Student: The target is a DinB family protein from an Armatimonadota bacterium: MDRTIVAEALKQVWEGDDIPAPASLLRMAAAQAAEKLPGTPYSILTNLAHAEFWQRIWLNRLQGIRASSFMEDWRVPHAEEWPVVRRAFLTGMEQAMAMASAKQLNHKMKSDSVAVATLLNIVVHSSYHLGQINVLKRMQRLQKQSKG

The starting design is a 93-residue minibinder: MSKEEEVEELLKEFIKFLEESKILSEAELSLVKFAFSYAFSNYGYLFMPEGKSALDVMESIVKLASSSSAGFNSPSTRKKLLKLLKEFKKKRR

Co-folded model of the target and the binder:
Amino acid sequence: MDRTIVAEALKQVWEGDDIPAPASLLRMAAAQAAEKLPGTPYSILTNLAHAEFWQRIWLNRLQGIRASSFMEDWRVPHAEEWPVVRRAFLTGMEQAMAMASAKQLNHKMKSDSVAVATLLNIVVHSSYHLGQINVLKRMQRLQKQSKG
Amino acid sequence: MSKEEEVEELLKEFIKFLEESKILSEAELSLVKFAFSYAFSNYGYLFMPEGKSALDVMESIVKLASSSSAGFNSPSTRKKLLKLLKEFKKKRR
């Protein structure tokens, strides 16, 4: 069982050893988060909402909690949502890390193997979208410099 | 219908009530909808002790979802929301 490896991966993402820590990366004003740059499909906020959407689904499966039906994947959030979306995503990363690091892997899935694979999905998918967010932040900085 | 399902339906009914009231802006409604969805997913079963009605659980979820600890950084929106919650509950008696 590769749970120790998944727990270490979650820790590395969370602490920001080799990549920016999510809490630091996501520190921005709501207006910046909601800005959709020309030629890009999604804002930082839309990316994070999508990452939180799947993170929540996977955490719910791990805990045997019925998935919410209120929200759509890839919806376009209003800027006012930024603080709550950011908080939800960060809390979900903490939950995944705590679950992966616990003495006992307590879950409601078919097997430990499926549960570990689900925790791995959280690591991979979250890191992917945090990477896209990092690129978008750099693009915003470059566009600001070119304007002026 | 399970108690979890009842609470989810009550939250949806409350969202519809908020929309129909026209008191919250589109931005405030967007914020509230996300906050409720998240809180239901992450805290709903923690508020289902014996002896609590689905309406009591729904009220607890609304209060938690709109707290500053949840990242809900709009006291004015929270004030409107809690006033409307009282109205919603009154109409159901």
């Amino acid at each position: 069982m590769d749970r120790t490896i998944v727990a270490e991966a979650l820790k590395q993402v969370w602490e920001g050893d080799d990549i920016p820590a999510p809490a630091s990366l996501l520190r921005m004003a709501a207006a910046q988060a909601a800005e959709k740059l020309p030629g890009t499909p999604y804002s930082i906020l839309t990316n994070l909402a999508h990452a939180e959407f799947w993170q929540r689904i996977w955490l719910n499966r791990l805990q045997g909690i019925r998935a919410s039906s209120f929200m759509e994947d890839w919806r376009v959030p209003h800027a006012e949502e930024w603080p709550v979306v950011r908080r939800a995503f960060l809390t979900g990363m903490e939950q995944a890390m705590a679950m992966a690091s616990a003495k006992q892997l307590n879950h409601k899935m078919k097997s430990d193997s499926v549960a570990v694979a689900t925790l791995l999905n959280i690591v991979v998918h979250s890191s992917y979208h945090l990477g896209q967010i990092n690129v978008l932040k750099r693009m915003q900085r470059l566009q600001k410099q070119s304007k002026g | 219908m399970s108690k979890e399902e009842e609470v989810e339906e009550l939250l949806k009914e409350f969202i519809k009530f908020l929309e129909e009231s026209k008191i919250l802006s589109e931005a405030e409604l967007s914020l509230v909808k996300f906050a409720f969805s998240y809180a239901f997913s992450n805290y709903g079963y923690l508020f289902m002790p014996e002896g609590k009605s689905a309406l009591d659980v729904m009220e607890s979820i609304v209060k938690l979802a709109s707290s500053s600890s949840a990242g809900f950084n709009s006291p004015s929106t929270r004030k409107k929301l809690l006033k409307l919650l009282k109205e919603f509950k009154k109409k159901r008696r």

Where do they meet?

Tutor: Binder helix 2 lies across the target's helices, with Phe34 against target Glu52, Val84, Val85 and Ala88, and Ser37, Tyr38 and Ser41 at target Arg56. Binder helix 1 meets a target loop bearing Arg66, Ser69 and Phe70. Every structure and binding effect here is computed, not measured. Each trial is compared with the incumbent, the best design so far.

Student: True or false: Glu8Pro/Phe34Leu/Phe72Leu would outperform the starting design.

Tutor: False, it is predicted to fall far short. Pro8 loses the salt bridge to target Arg66 and hydrogen bond to Ser69, and proline may distort helix 1. Leu34 keeps the target's valines but no longer reaches Glu52 or Ala88, while binder loop residue 72 leaves target Val84.

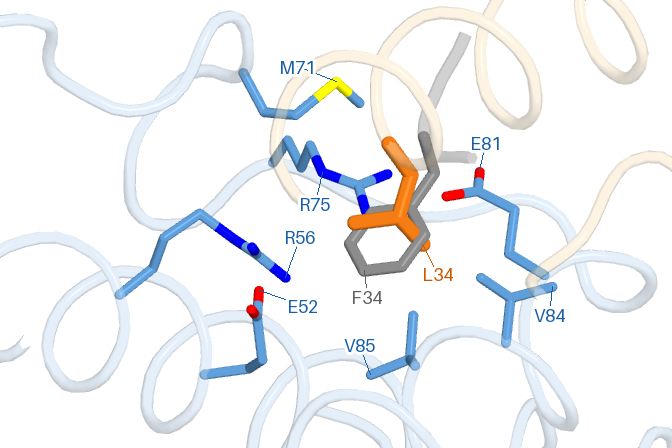
Phe34Leu near target Glu52, Val84 and Val85, with the old side chain gray, the new orange and target residues blue. Here and below, any dashes link polar atoms that lie close in one sampled model; the text counts only contacts that most of the models share.

Student: How would you characterise the impact of Ala27Gly/Tyr45Gln/Met48Glu on the bound state?

Tutor: It is predicted to be stabilised, making this the incumbent. On helix 2, Gly27 only grazes target His78, where alanine packed, and Gln45 retains tyrosine's contact with target Ile65. Loop position 48 stays off the interface. Binder Phe40 gains target Ser68, but the contacts offer no clear explanation.

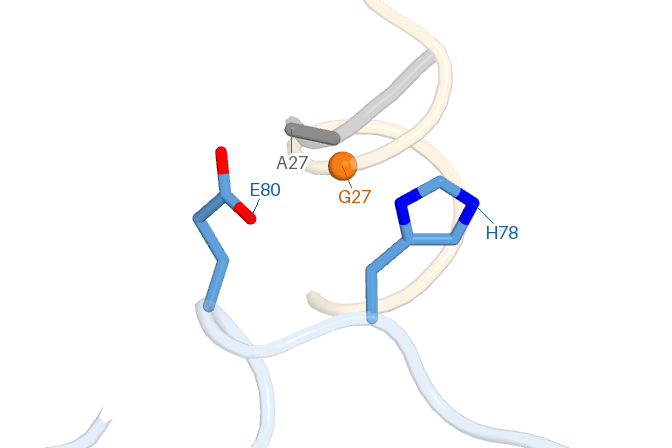
Ala27Gly beside target His78 and Glu80.

Student: How does binding shift, if at all, with Glu4Gln/Phe34Glu/Tyr38Thr/Ala70Met?

Tutor: Sharply downward in the prediction, with no reliable bound arrangement. Binder positions 4 and 70 were peripheral, whereas both aromatic rings were central. Plausibly, glutamate suits neither the target's valines nor its acidic Glu52 and Glu81, and threonine is too short to cover Arg56 and Ala88.

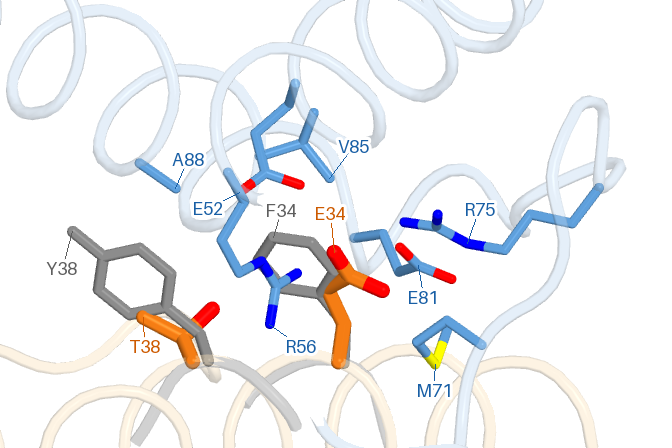
Phe34Glu/Tyr38Thr overlaid on the incumbent's pose, near target Glu52, Arg56, Glu81 and Ala88.

Student: True or false: Glu4Asp/Glu8Ala/Lys33Arg would beat the incumbent.

Tutor: False, it is expected to underperform. Asp4 takes over the salt bridge to target Arg66, but Ala8 loses the hydrogen bonds to Ser69 and only brushes Phe70. Arg33 remains marginal, like the lysine. The new bridge may not make up for shortening position 8.

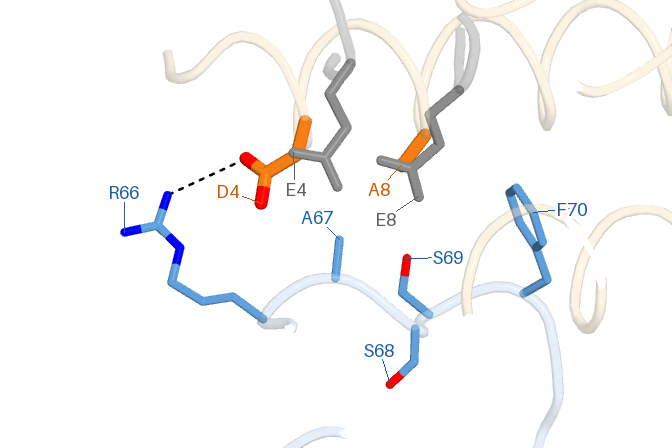
Glu8Ala/Glu4Asp beside target Arg66, Ser69 and Phe70.

Student: What does Gly27Ala/Phe40Tyr/Gln45Asp do to the bound state?

Tutor: The prediction has it destabilised. Ala27 rests against target His78 and Glu80, and Tyr40 adds target Phe70 to its Ser68 contact. However, the shorter, charged Asp45 loses target Ile65, and binder Ser30 loses its hydrogen bond to the target's His78 backbone. Those losses may outweigh the added packing.

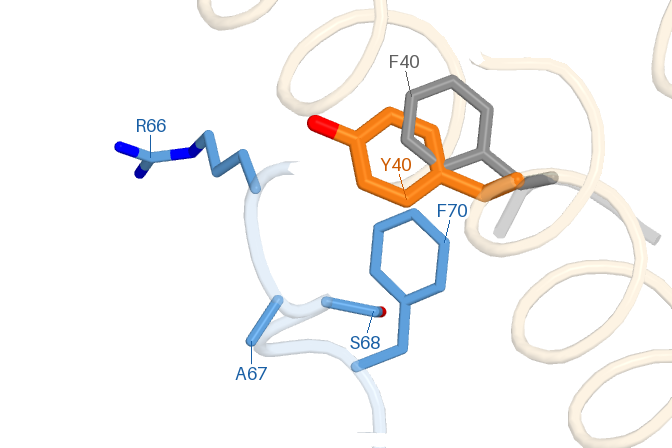
Phe40Tyr near target Ser68 and Phe70.

Student: Which way does binding move with Glu8Gln/Leu31Phe/Tyr38Arg?

Tutor: Far downward, by the prediction, and the binder has no dependable placement. Gln8 removes the charge that paired with target Arg66, and Phe31 adds bulk where leucine met target Glu80 and Val84. Arg38 could put a positive charge against target Arg56, which tyrosine covered. Any could contribute.

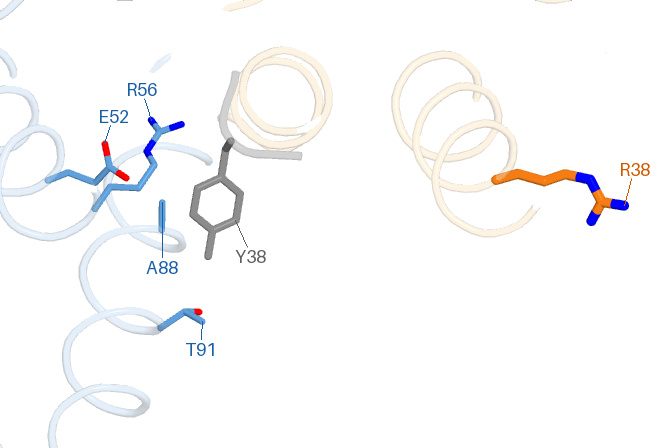
Tyr38Arg overlaid on the incumbent's pose, near target Arg56 and Ala88.

Student: True or false: Phe34Asn/Phe40Leu/Ser41Ala/Gly71Ser would bind better.

Tutor: False, predicted binding is much poorer. Asn34 hydrogen-bonds to target Arg56 but abandons Val84, Val85 and Ala88. Ala41 loses serine's bond to that arginine, Leu40 moves from target Ser68 to Phe70, and binder position 71 stays peripheral. A polar bond probably cannot replace a ring covering a hydrophobic patch.

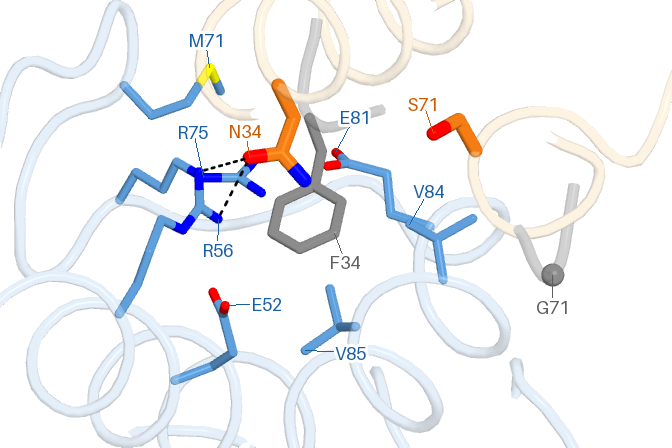
Phe34Asn/Gly71Ser near target Arg56, Val84 and Val85.

Student: How does the bound state fare with Glu4Arg/Phe34His/Tyr38Phe/Phe40Trp?

Tutor: It is predicted to be severely destabilised, leaving no trustworthy pose. Histidine offers the target's valines a smaller, more polar ring, and Arg4 could repel target Arg66. Position 38 loses its hydroxyl near target Arg56, and position 40 grows beside target Ser68. Their effects cannot be separated.

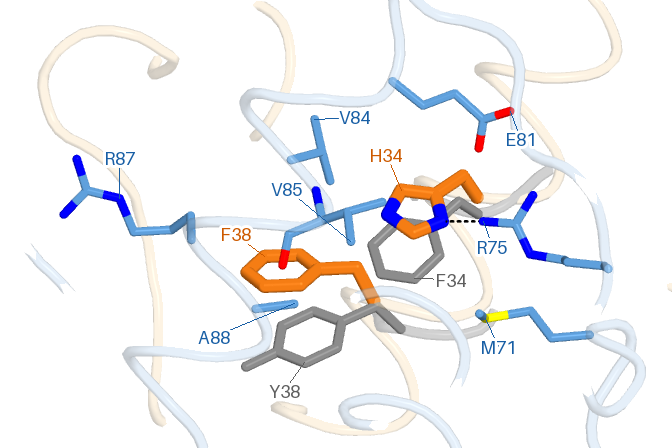
Phe34His/Tyr38Phe near target Val84, Val85 and Ala88.

Student: Can you tell me how binding shifts with Gly27His/Ala70Asn/Phe72Tyr?

Tutor: It is expected to drop steeply. His27 contacts target Glu80, Tyr72 presses closer to target Val84, and binder Asn70 remains marginal. Meanwhile, binder Ser30 loses its packing against target His78 and Glu81. The bulkier position 27 may displace this end of helix 2.

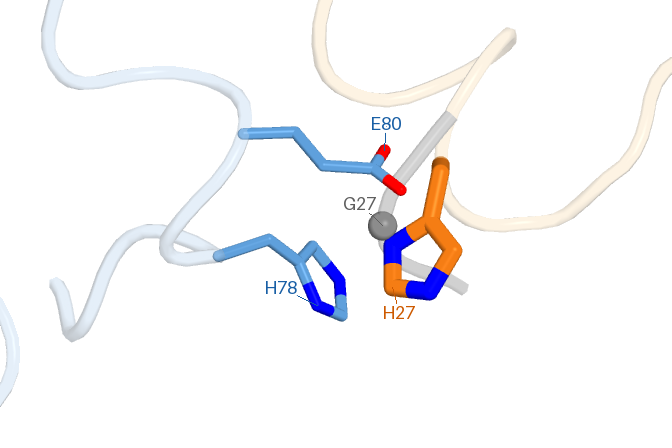
Gly27His beside target His78 and Glu80.

Student: True or false: Lys12Leu/Leu31Gly/Phe36Tyr would outperform the incumbent.

Tutor: False, it is predicted to do far worse, without a well-defined complex. Leu12 cannot make lysine's hydrogen bond to target Ser69, and Tyr36 alters a ring that only skimmed target Phe70. Gly31 removes the side chain covering target Glu80 and Val84 and may loosen helix 2.

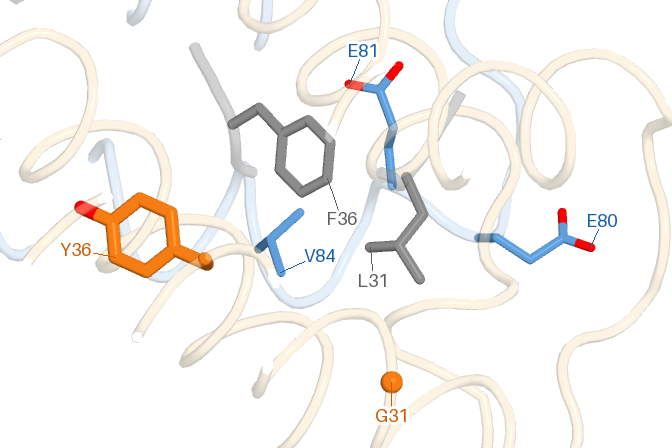
Leu31Gly/Phe36Tyr overlaid on the incumbent's pose, with target Glu80, Glu81 and Val84.

Student: How would you describe the effect of Glu4Asp/Lys12Val/Phe40Gln on the bound state?

Tutor: It is stabilised in the prediction, and this becomes the incumbent. Gln40 replaces packing against target Ser68 with a hydrogen bond, and binder Gln45 gains one to target Gln63. Val12 keeps target Phe70 but loses Ser69, while Asp4 stays at the fringe of target Arg66. Binder Glu8 loses its bridge to that arginine, so new polar contacts may compensate.

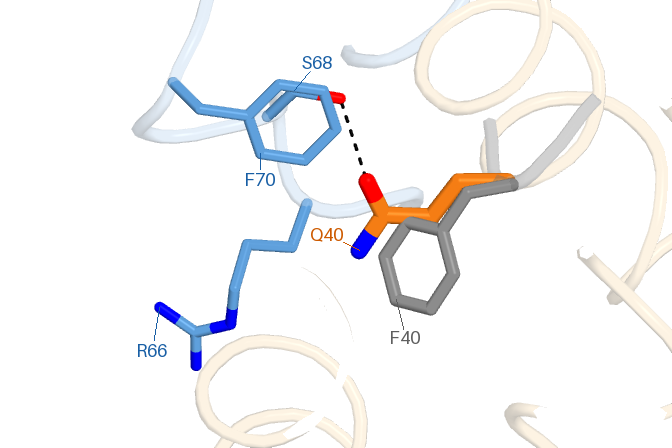
Phe40Gln near target Arg66, Ser68 and Phe70.

Student: What happens to binding with Val12Ala/Phe34Met/Ala70Gln?

Tutor: Predicted binding falls a long way, and the placement becomes uncertain. Ala12 offers target Phe70 less surface, and Gln70 enlarges a binder loop residue near target Arg87. Methionine is hydrophobic, but its flexible chain may cover target Val84, Val85 and Ala88 less well than a flat ring.

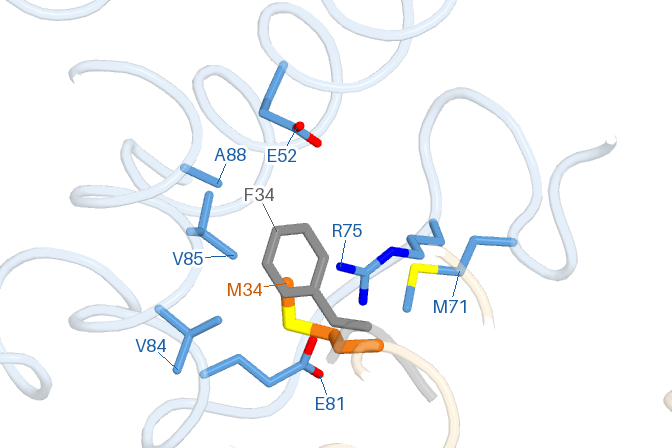
Phe34Met near target Val84, Val85 and Ala88.

Student: True or false: Glu8Lys/Glu28Ala/Ser30Ala/Gly71Ile would bind better.

Tutor: True, it is predicted to, and becomes the incumbent. Lys8 and Ala30 give up hydrogen bonds yet keep their packing, against target residues 68 to 70 and target His78 and Glu81 respectively. Ala28 loses a backbone bond to target Glu80, but also removes a like charge there. Ile71 adds packing on target Val84, and binder Asp4 bonds to target Ser68. Added hydrophobic contact and less repulsion may both help.

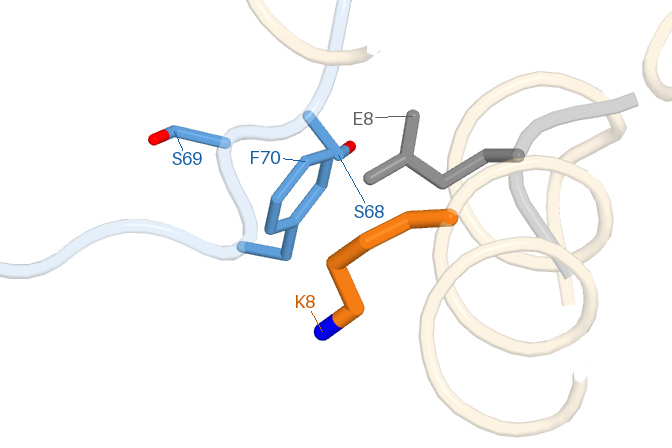
Glu8Lys beside target Ser68, Ser69 and Phe70.

Student: What is the impact of Ile23Glu/Phe34Tyr/Ala70Trp on the bound state?

Tutor: It is predicted to be greatly destabilised. Tyr34 keeps the ring's packing and adds a hydrogen bond to target Glu52. Trp70 extends from target Arg87 to Val84 and Ala88, and position 23 stays off the interface. Binder Asp4 loses its bridge to target Arg66, but the contacts hardly explain so large a drop.

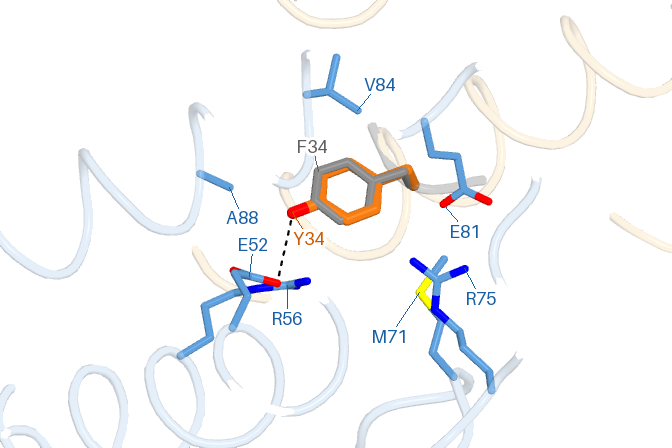
Phe34Tyr near target Glu52, Val84 and Ala88.

Student: How does binding shift with Lys8Glu/Val12Lys/Ala30Ser/Gln40Tyr?

Tutor: Strongly downward, according to the prediction. The three reversions restore polar bonds to target Arg66, Ser69, His78 and Glu81. Tyr40 bonds to target Arg66 instead of the Ser68 backbone, while binder Asp4 loses both those residues. Restored hydrogen bonds need not help, perhaps because burying polar groups costs their bonds to water.

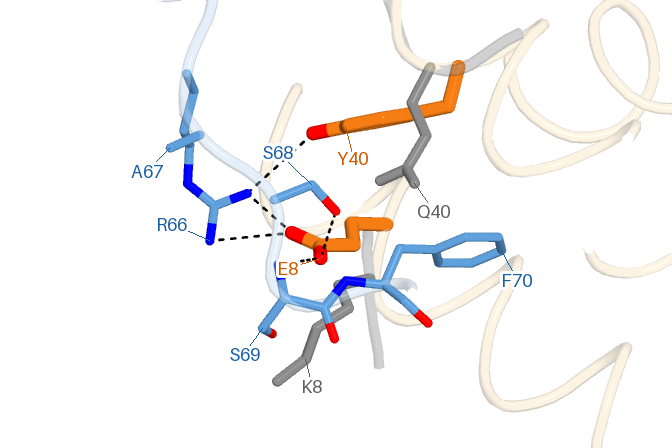
Lys8Glu/Gln40Tyr beside target Arg66, Ser68 and Ser69.

Student: True or false: Lys8Glu/Gly27Ser/Ala28Glu would beat the incumbent.

Tutor: False, it is expected to underperform. Glu8 hydrogen-bonds to target Ser69 but loses packing on Ser68 and Phe70. Ser27 reaches target His78, and Glu28 drifts from target Glu80. Binder Asp4 again loses target Arg66 and Ser68, suggesting it sits better with lysine at position 8.

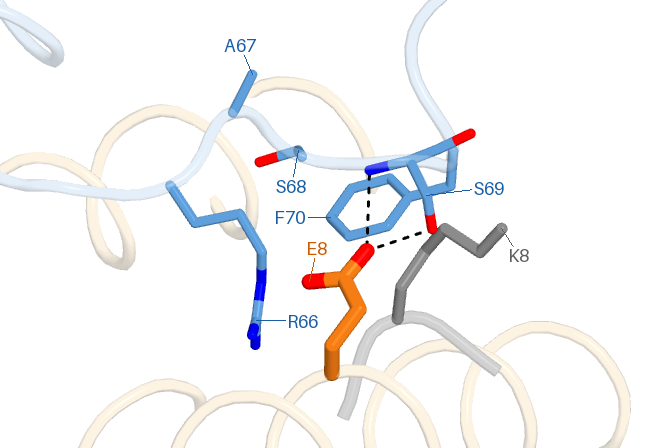
Lys8Glu beside target Ser68, Ser69 and Phe70.

Student: How would you characterise the bound state with Asp4Glu/Glu26Tyr/Ser41Asp/Ala70Tyr?

Tutor: Heavily destabilised in the prediction, with no convincing pose. Glu4 lengthens the side chain paired with target Arg66, and the tyrosines add bulk near target His78 and Arg87. Aspartate might seem to complement target Arg56, but may not fit where serine touched it and bonded to Asn60.

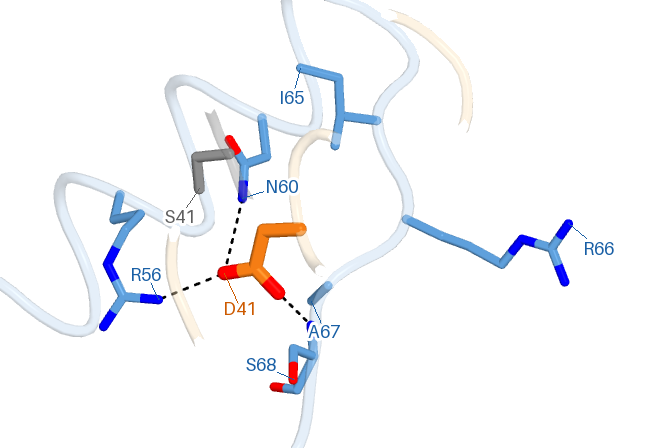
Ser41Asp near target Arg56 and Asn60.

Student: Which way does binding go with Lys8Met/Ala30Leu/Gly44Leu/Ile71Arg?

Tutor: It is predicted to fall sharply, and no pose is reliable. Met8 removes the charge beside the target's Ser68 loop. The leucines could crowd target His78, Glu81 and Ile65, where small residues sat, and Arg71 replaces hydrophobic packing on target Val84 with a charged side chain.

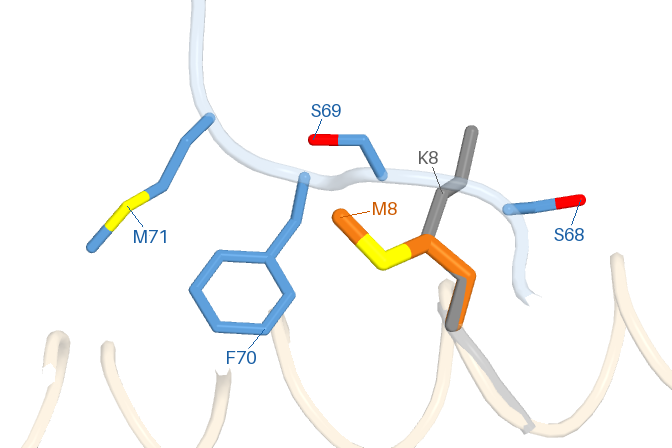
Lys8Met overlaid on the incumbent's pose, beside target Ser68, Ser69 and Phe70.

Student: Which design comes out best?

Tutor: The one combining Ala27Gly/Tyr45Gln/Met48Glu, Glu4Asp/Lys12Val/Phe40Gln and Glu8Lys/Glu28Ala/Ser30Ala/Gly71Ile. It has a confidently modelled interface and is predicted to bind far better than the start: MSKDEEVKELLVEFIKFLEESKILSEGALALVKFAFSYAQSNYGQLFEPEGKSALDVMESIVKLASSSSAIFNSPSTRKKLLKLLKEFKKKRR

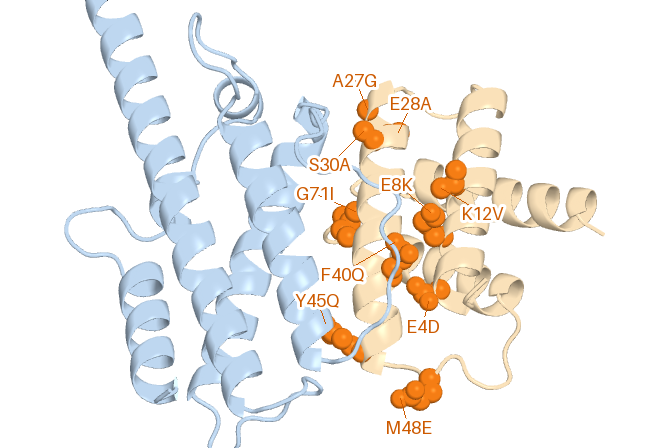
The final complex, with the target pale blue, the binder pale orange and side chains differing from the start as orange spheres.

Student: So what does this target want from a binder?

Tutor: Changes always came in groups, so single-position preferences are inferences. The predictions favor a hydrophobic centre: Phe34 on target Val84, Val85 and Ala88, supported by Leu31 and Ile71. Binder Ser37, Tyr38 and Ser41 surround target Arg56 with small hydrogen-bonding groups and a ring.

At the target's loop, they favor binder Leu11, Val12, Ile15 and Phe36 around Phe70, Lys8 lying along residues 68 to 70, and Asp4 paired with Arg66. Neutral, polar glutamines suit binder positions 40 and 45, beside target Ser68 and Gln63.

They favor keeping binder positions 27, 30 and 70 small and leaving Leu31, Phe34, Tyr38 and Ser41 alone, since every variant replacing one of those four has much poorer predicted binding. Avoid trading central packing or adding bulk merely to gain a hydrogen bond.